# Designing an antibody Fv against a VRR-NUC domain protein

The target is a VRR-NUC domain-containing protein from Acetobacteraceae.

Target sequence: MRRNRAEDILHTSIAKYLTLAEPEGFFWTSIENRRNGRNEGGRRKERGCKAGVPDILTIYRGSVLFLEVKSLKGRLQPSQKERIPEINNAGAGVVIVKSVEDVFHALTRKIVA

Starting Fv, numbered sequentially along each chain: VH: QVQLVQSGSELKKPGASVRISCKASGYTYTSKLMNWVRQAPGQGLEWMGWINIKTGETTYAQAFTGRFVFSLDTSVNTAYLQINSLEAGDTAVYYCARGPTSFGSSKEYWGQGTLVTVSS VL: QSALTQPPSASGSPGQSVTISCTGTSSDVSSYFLYSWYQQHPGSAPKLIIYEVSKRASGVPDRFSGSKSGNTASLTVSGLQAEDEADYYCSSSDSDFVEVFGGGTKLTVL

In silico complex, binder last:
């Protein structure tokens, strides 16, 4: 697990916020990466799991936006830096969020009518 | 055009209970959270808390834990505020308020208010 | 006591501009990011004027504007008119949708 306690706390706060807000036409889920036990990494790879996938998937009225949760001092890992352009090329956005306020701005940017 | 219509004014004695209704009508997408707001005579607005109309989950501001109870009857699109063991200090106008479906907390839709007077 | 502080009164002459401040405590800055402003005339329910810091609610004239700097949100009413005389409340919510109202500002049009 590459996440520190501050990122876990923030992630939980974001999940609570999204659960309470959940406007019509909004879908979200966390994307968990667990690395426990022998062969866990190999099993995930065999099923097509990719390192560096962002923490949260959102879909709002057909638009896909991923959220990457980072503490104030957090930095992107090499696998995340590789994965983000692939996601962008597939037509989805990725936003780095360091607060619940960042999530609000990411999800309400460009939302008009 | 969403409307929130509240029950009429109440005159109560200390120690009694009162239940205020807030019936929603009209079509639009709205927030899950029905808020309750108090305004004592000549005073400002005071957020009391909300009830999630989809789950029944409640949150109360600290000053309103105990004697104040939010509830729902979804079969008639109505939220309730019950105030138990009324005190003279409970004299106020009570509003229900709700926002549009969004990621924000704005309250575009307000009931007309229900005056509760607690007097010996 | 409110975590949002507003001046108790403000005034201006017709045609002038007035700015009403709304300042959060510094104990938890992140809990004050969903700012709104409400107008209330005597005997009426509050009316949403500004939401999401600076967006005007439907039907609100563009002489009402909102902004935020640090922990202070501001409502500016330009081109004051007699009907702008009312009480004004800011509010803010945290990520749990726990909300607080400011104490209110009575705006007088001289």
């Amino acid at each position: 697990m590459r996440r520190n306690r501050a990122e876990d706390i923030l992630h939980t706060s974001i999940a609570k916020y999204l659960t309470l807000a959940e406007p019509e036409g909004f879908f979200w889920t966390s994307i968990e990466n667990r690395r426990n036990g022998r062969n866990e990494g190999g099993r995930r790879k065999e099923r097509g799991c990719k390192a560096g996938v962002p923490d949260i998937l959102t879909i709002y009225r057909g638009s896909v936006l991923f959220l990457e949760v980072k503490s104030l001092k957090g930095r992107l890992q090499p696998s995340q830096k590789e994965r983000i352009p692939e996601i962008n090329n597939a037509g989805a956005g990725v936003v780095i969020v360091k607060s619940v306020e960042d999530v609000f701005h990411a999800l309400t940017r460009k939302i008009v009518a | 055009q969403v409307q929130l219509v509240q029950s009429g004014s109440e005159l109560k004695k200390p120690g009694a209970s009162v239940r205020i209704s807030c019936k929603a009508s009209g079509y639009t997408y709205t927030s899950k959270l029905m808020n309750w707001v108090r305004q004592a005579p000549g005073q400002g607005l005071e957020w009391m808390g909300w009830i999630n109309i989809k789950t029944g989950e409640t949150t109360y501001a600290q000053a309103f834990t105990g004697r104040f109870v939010f509830s729902l009857d979804t079969s008639v699109n109505t939220a309730y505020l019950q105030i138990n063991s009324l005190e003279a200090g409970d004299t106020a106008v009570y509003y229900c308020a709700r926002g549009p479906t969004s990621f924000g907390s704005s309250k575009e839709y307000w009931g007309q208010g229900t005056l509760v007077t607690v007097s010996s | 006591q409110s975590a949002l502080t507003q001046p108790p009164s403000a005034s201006g002459s017709p045609g002038q501009s007035v700015t009403i401040s709304c300042t959060g405590t510094s104990s938890d800055v992140s809990s004050y990011f969903l700012y709104s402003w409400y107008q209330q005339h005597p005997g009426s329910a509050p009316k949403l004027i500004i939401y999401e810091v600076s967006k005007r609610a439907s039907g609100v004239p563009d002489r009402f504007s909102g902004s935020k700097s640090g922990n202070t949100a501001s409502l500016t009413v330009s081109g004051l008119q007699a009907e702008d005389e009312a009480d004004y409340y800011c509010s803010s919510s945290d990520s749990d949708f726990v909300e607080v109202f400011g104490g209110g500002t009575k705006l007088t049009v001289l």

All structures and binding outcomes here are computed predictions, not measurements.

## 1. Light-chain L34W

Could you say whether L34W, in CDR-L1, is a favourable mutation for binding the target?

Result: No, it is predicted to be unfavourable. L34 packs against target F104, and tryptophan also reaches target Y17. However, heavy-chain T101 loses its hydrogen bond to the target E24 backbone, and heavy-chain F103 leaves target Y60. The larger ring may nudge the interface out of register. The starting sequence remains the working design.

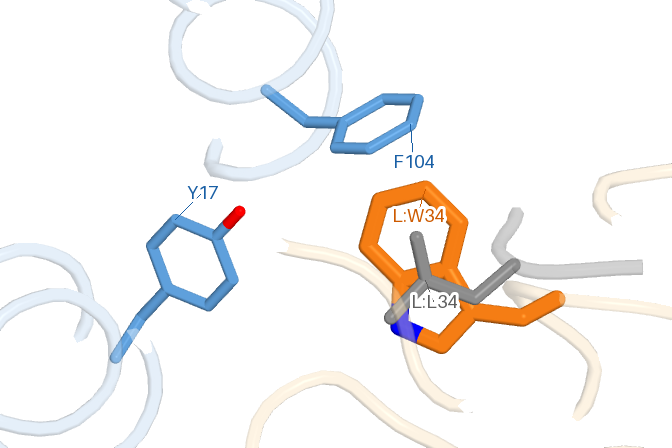
Light-chain L34W beside target Y17 and F104, with the old side chain gray, the new one orange and target residues blue. Here and below, any dashes link polar atoms that lie close in one sampled model; some don't hold up in repeat predictions, and the text doesn't count them.

## 2. Light-chain F97I

Would you expect F97I, in CDR-L3, to help the binder engage the target?

Result: No, it should greatly hinder engagement. F97 lies against target Y17, L20 and A21, whereas the isoleucine design cannot be placed reliably. A branched side chain probably cannot cover this hydrophobic patch as a flat ring does. F97 stays.

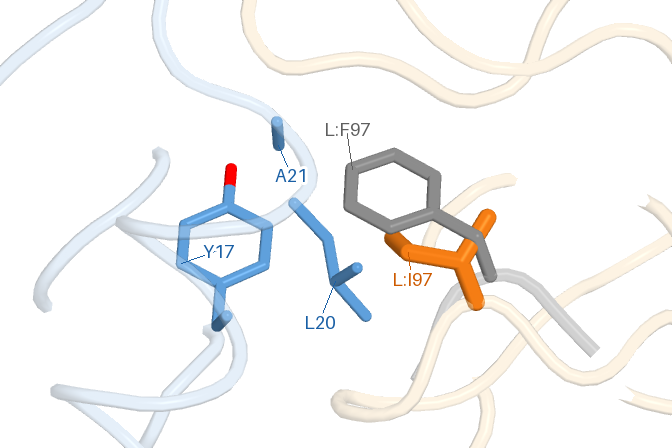
Light-chain F97I with target Y17, L20 and A21.

## 3. Light-chain F33D

Statement: F33D, in CDR-L1, would impair recognition of the target. True?

Result: True, predicted recognition is severely impaired. F33 rests on target V100, E101 and F104, and with aspartate the binding arrangement is uncertain. The mutation removes a nonpolar surface and could put a negative charge near target E101, both plausible penalties. It is discarded.

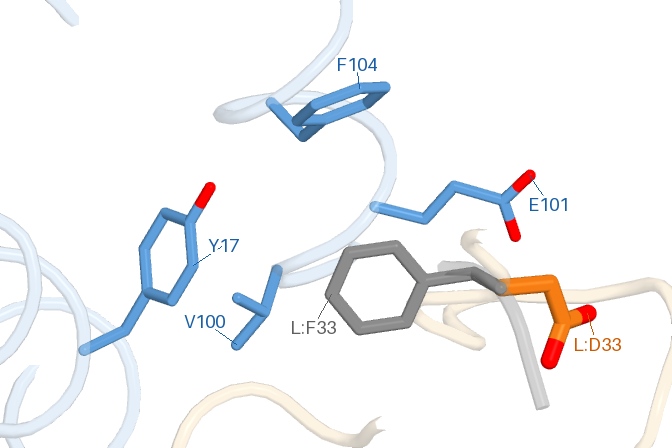
Light-chain F33D laid onto the earlier design's pose, with target Y17, V100, E101 and F104.

## 4. Light-chain F33I

Is F33I, at the same position, favourable for binding?

Result: No, it is predicted to be strongly unfavourable. Isoleucine keeps target F104 but trades V100 and E101 for H105. Heavy-chain F103 moves from target F104 to I111, heavy-chain T101 loses its hydrogen bond, and light-chain D96 stops packing against target K16. Hydrophobicity alone seems insufficient to hold the original arrangement, so F33 stays.

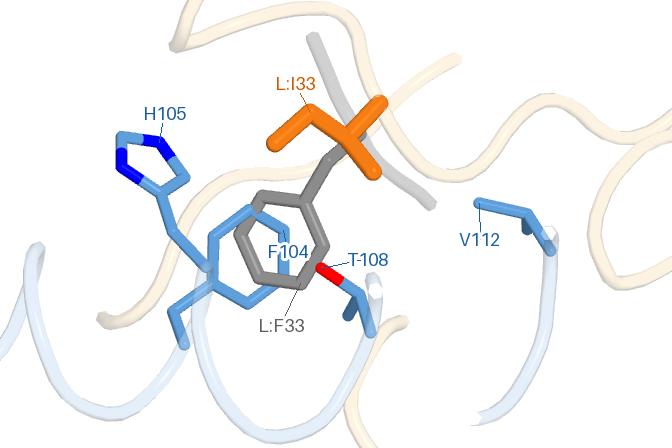
Light-chain F33I, with the old binder laid onto the new pose, beside target F104, H105, T108 and V112.

## 5. Light-chain E52I

Would you expect E52I, in CDR-L2, to help engagement?

Result: No, it should hinder engagement considerably. Both side chains touch target F104, so the local contact does not explain the drop. Elsewhere, the hydrogen bond from heavy-chain T101 disappears, as does the contact between heavy-chain F103 and target Y60. The working design keeps E52.

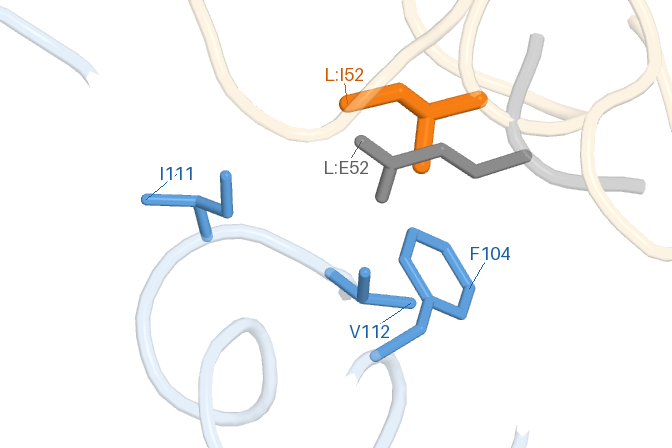
Light-chain E52I with target F104, I111 and V112.

## 6. Light-chain E52L

Statement: E52L would impair recognition. True?

Result: True, the predicted loss is large. Leucine keeps target F104 and adds T108. Yet heavy-chain F103 gives up target Y60 and F104 while gaining A21, and heavy-chain T101 again loses its hydrogen bond. Both hydrophobic replacements disturb CDR-H3 contacts, suggesting that glutamate's polarity or shape helps seat the binder. E52 stays.

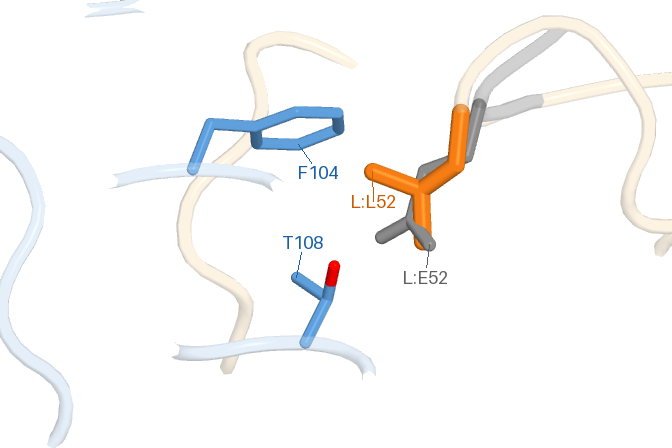
Light-chain E52L with target F104 and T108.

## 7. Heavy-chain F103M

Could you say whether F103M, in CDR-H3, is a favourable mutation?

Result: No, predicted binding is far weaker. F103 sits among target P23, F26, Y60, F104, L107 and T108. Methionine preserves the backbone hydrogen bond to target Y17 and packs on Y17, A21 and I111, but loses P23, F26 and Y60. This aromatic-rich pocket seems to suit a rigid ring better than a flexible chain. F103 is retained.

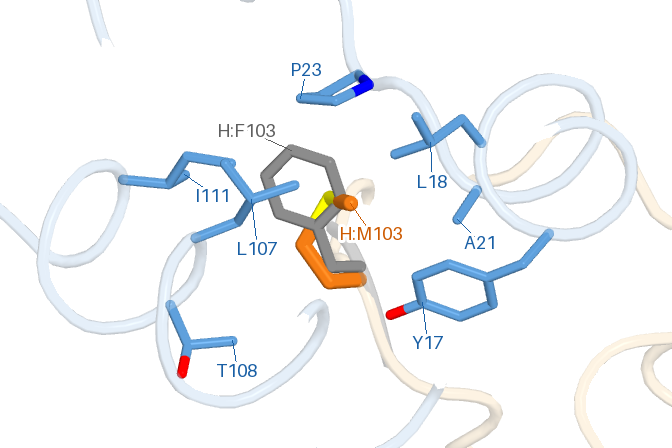
Heavy-chain F103M with target Y17, L18, A21, P23, L107, T108 and I111.

## 8. Light-chain F33Y

Would you expect F33Y to help the binder engage the target?

Result: No, it should hinder engagement badly. Tyrosine only adds a hydroxyl to the ring that meets target V100, E101 and F104, yet no dependable complex emerges. The site may lack room or a hydrogen-bond partner for that group, though there are no reliable contacts to confirm this. F33 stays.

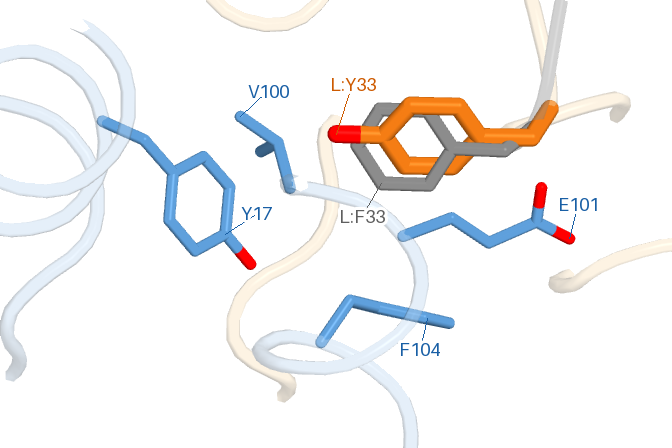
Light-chain F33Y with target Y17, V100, E101 and F104.

## 9. Heavy-chain T101S

Statement: T101S, in CDR-H3, would impair recognition. True?

Result: Not true; recognition is predicted to improve. Like threonine, serine packs against target P23 and hydrogen-bonds to the target E24 backbone. These unchanged contacts do not explain the gain, although dropping a methyl group might ease the fit against this target loop. T101S enters the working design.

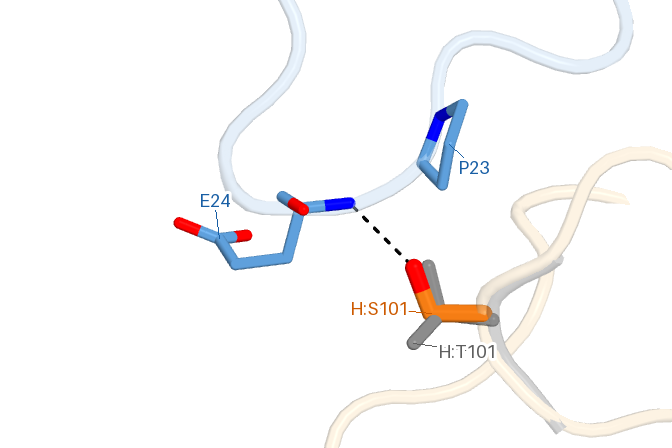
Heavy-chain T101S with target P23 and E24.

## 10. Heavy-chain S101P

Is S101P, replacing that new serine, favourable for binding?

Result: No, it is predicted to be unfavourable. Proline still touches target P23 but loses the hydrogen bond to E24. Unlike serine and threonine, it has neither a hydroxyl nor a backbone NH to donate, which probably accounts for the decline. S101 stays.

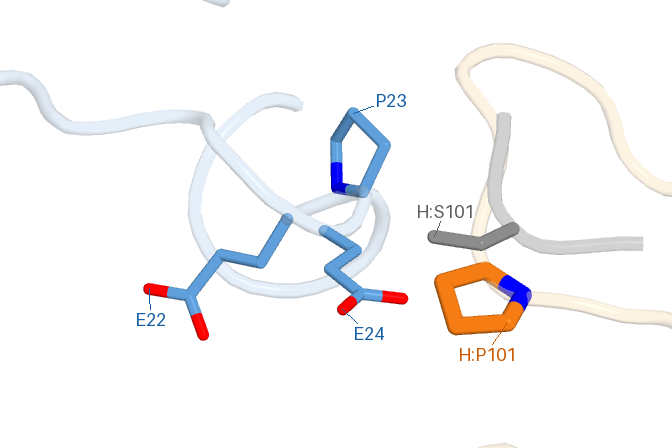
Heavy-chain S101P with target E22, P23 and E24.

## 11. Light-chain D96V

Would you expect D96V, in CDR-L3, to help engagement?

Result: Yes, it should help. D96 packs against target K16 and forms a salt bridge with it. Valine gives up both interactions and settles against target L20, which heavy-chain W50 and light-chain F97 also touch. Extending this hydrophobic cluster may be worth more than an ion pair that competes with water. D96V joins T101S in the working design.

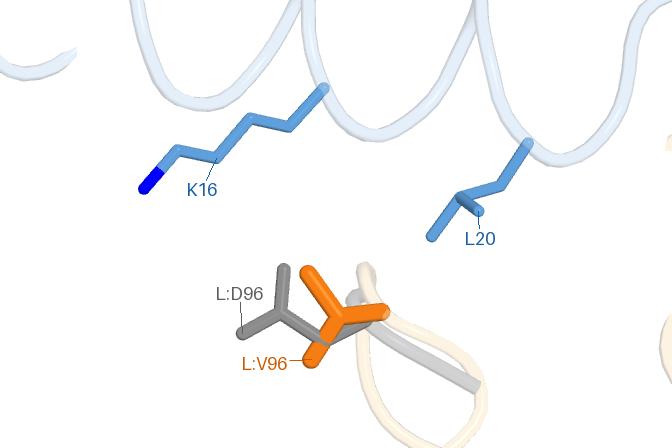
Light-chain D96V with target K16 and L20.

## 12. Light-chain F97P

Statement: F97P would impair recognition. True?

Result: True, predicted recognition suffers greatly. As with isoleucine, the binder has no trustworthy placement. Proline may distort CDR-L3, but both mutations remove the aromatic ring from target Y17, L20 and A21, which is the simpler explanation. F97 is retained.

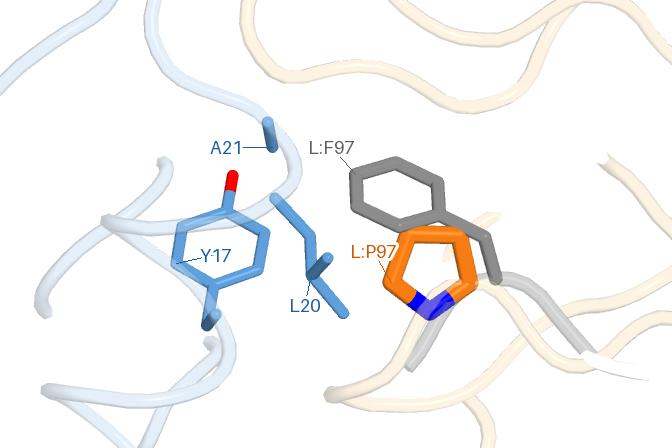
Light-chain F97P with target Y17, L20 and A21.

## 13. Light-chain F33L

Could you say whether F33L is a favourable mutation?

Result: No, predicted binding is weaker. Leucine holds target V100 and E101 but loses F104. The penalty is milder than for aspartate, isoleucine or tyrosine, although those were made on an earlier working design. Together they suggest that this site needs both the reach and the nonpolar tip of phenylalanine. F33 stays.

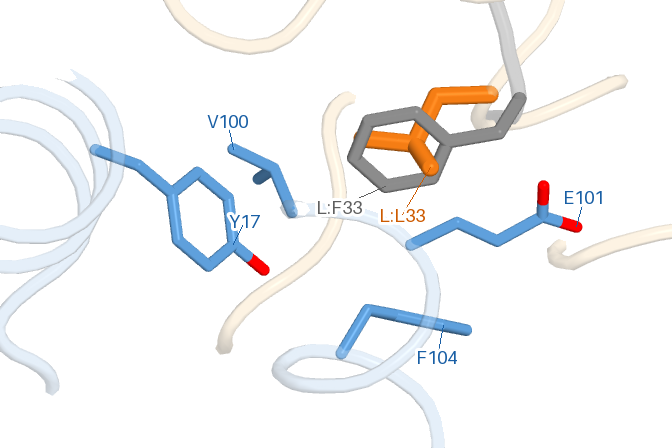
Light-chain F33L with target Y17, V100, E101 and F104.

## 14. Heavy-chain S102V

Would you expect S102V, in CDR-H3, to help engagement?

Result: No, it should hinder engagement. Serine only grazes target A21 and P23, and valine only brushes T108, but their neighbours change. Heavy-chain S101 loses its hydrogen bond, and heavy-chain F103 exchanges target Y60 and F104 for Y17 and A21. A new salt bridge between heavy-chain K54 and target E24 does not compensate. Valine's branching may reshape the loop, and S102 is kept.

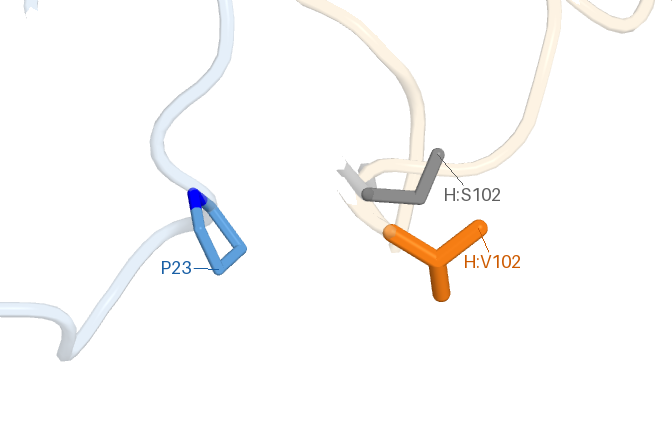
Heavy-chain S102V with target P23.

## 15. Heavy-chain Y29K

Statement: Y29K, in CDR-H1, would impair recognition. True?

Result: Not true; predicted recognition stays about the same. Lysine packs against target E24 as tyrosine does, and no salt bridge appears despite the opposite charges. The contact seems not to depend on a ring. With no clear gain, the working design keeps Y29.

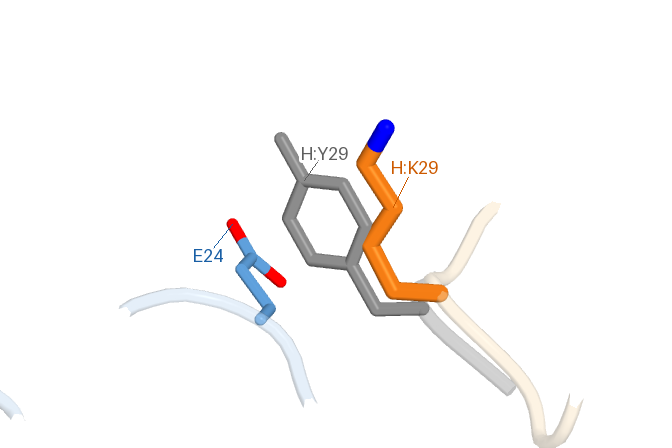
Heavy-chain Y29K with target E24.

## The final design and what the target wants

The best design carries heavy-chain T101S and light-chain D96V. It is predicted to bind better than the starting Fv, with a confidently modelled interface.

Final sequence: VH: QVQLVQSGSELKKPGASVRISCKASGYTYTSKLMNWVRQAPGQGLEWMGWINIKTGETTYAQAFTGRFVFSLDTSVNTAYLQINSLEAGDTAVYYCARGPSSFGSSKEYWGQGTLVTVSS VL: QSALTQPPSASGSPGQSVTISCTGTSSDVSSYFLYSWYQQHPGSAPKLIIYEVSKRASGVPDRFSGSKSGNTASLTVSGLQAEDEADYYCSSSDSVFVEVFGGGTKLTVL

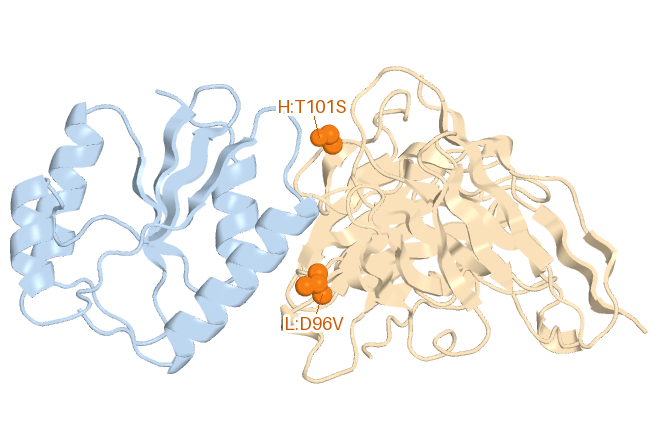
The final complex, with the target pale blue, the binder pale orange and side chains that differ from the start as orange spheres.

The predictions favour phenylalanine at the main hydrophobic sites. Heavy-chain F103 fills the pocket lined by target P23, F26, Y60, F104, L107 and T108. Light-chain F33 covers target V100, E101 and F104, while light-chain F97 covers target Y17, L20 and A21.

Around these anchors, they favour a small hydrogen-bond donor at heavy-chain 101 for the target E24 backbone, serine at heavy-chain 102, and a compact nonpolar side chain at light-chain 96 against target L20. Heavy-chain 29 accepts tyrosine or lysine. Heavy-chain K32, which bonds to target T19 and E22, heavy-chain W50 and light-chain S95 also make contacts, but their importance is untested.

The predictions argue against replacing the anchoring rings, even with tyrosine at light-chain 33, and against tryptophan at light-chain 34 or aliphatic replacements for light-chain E52. A new contact is generally a poor trade when it costs the hydrogen bond to target E24 or shifts heavy-chain F103 in its pocket.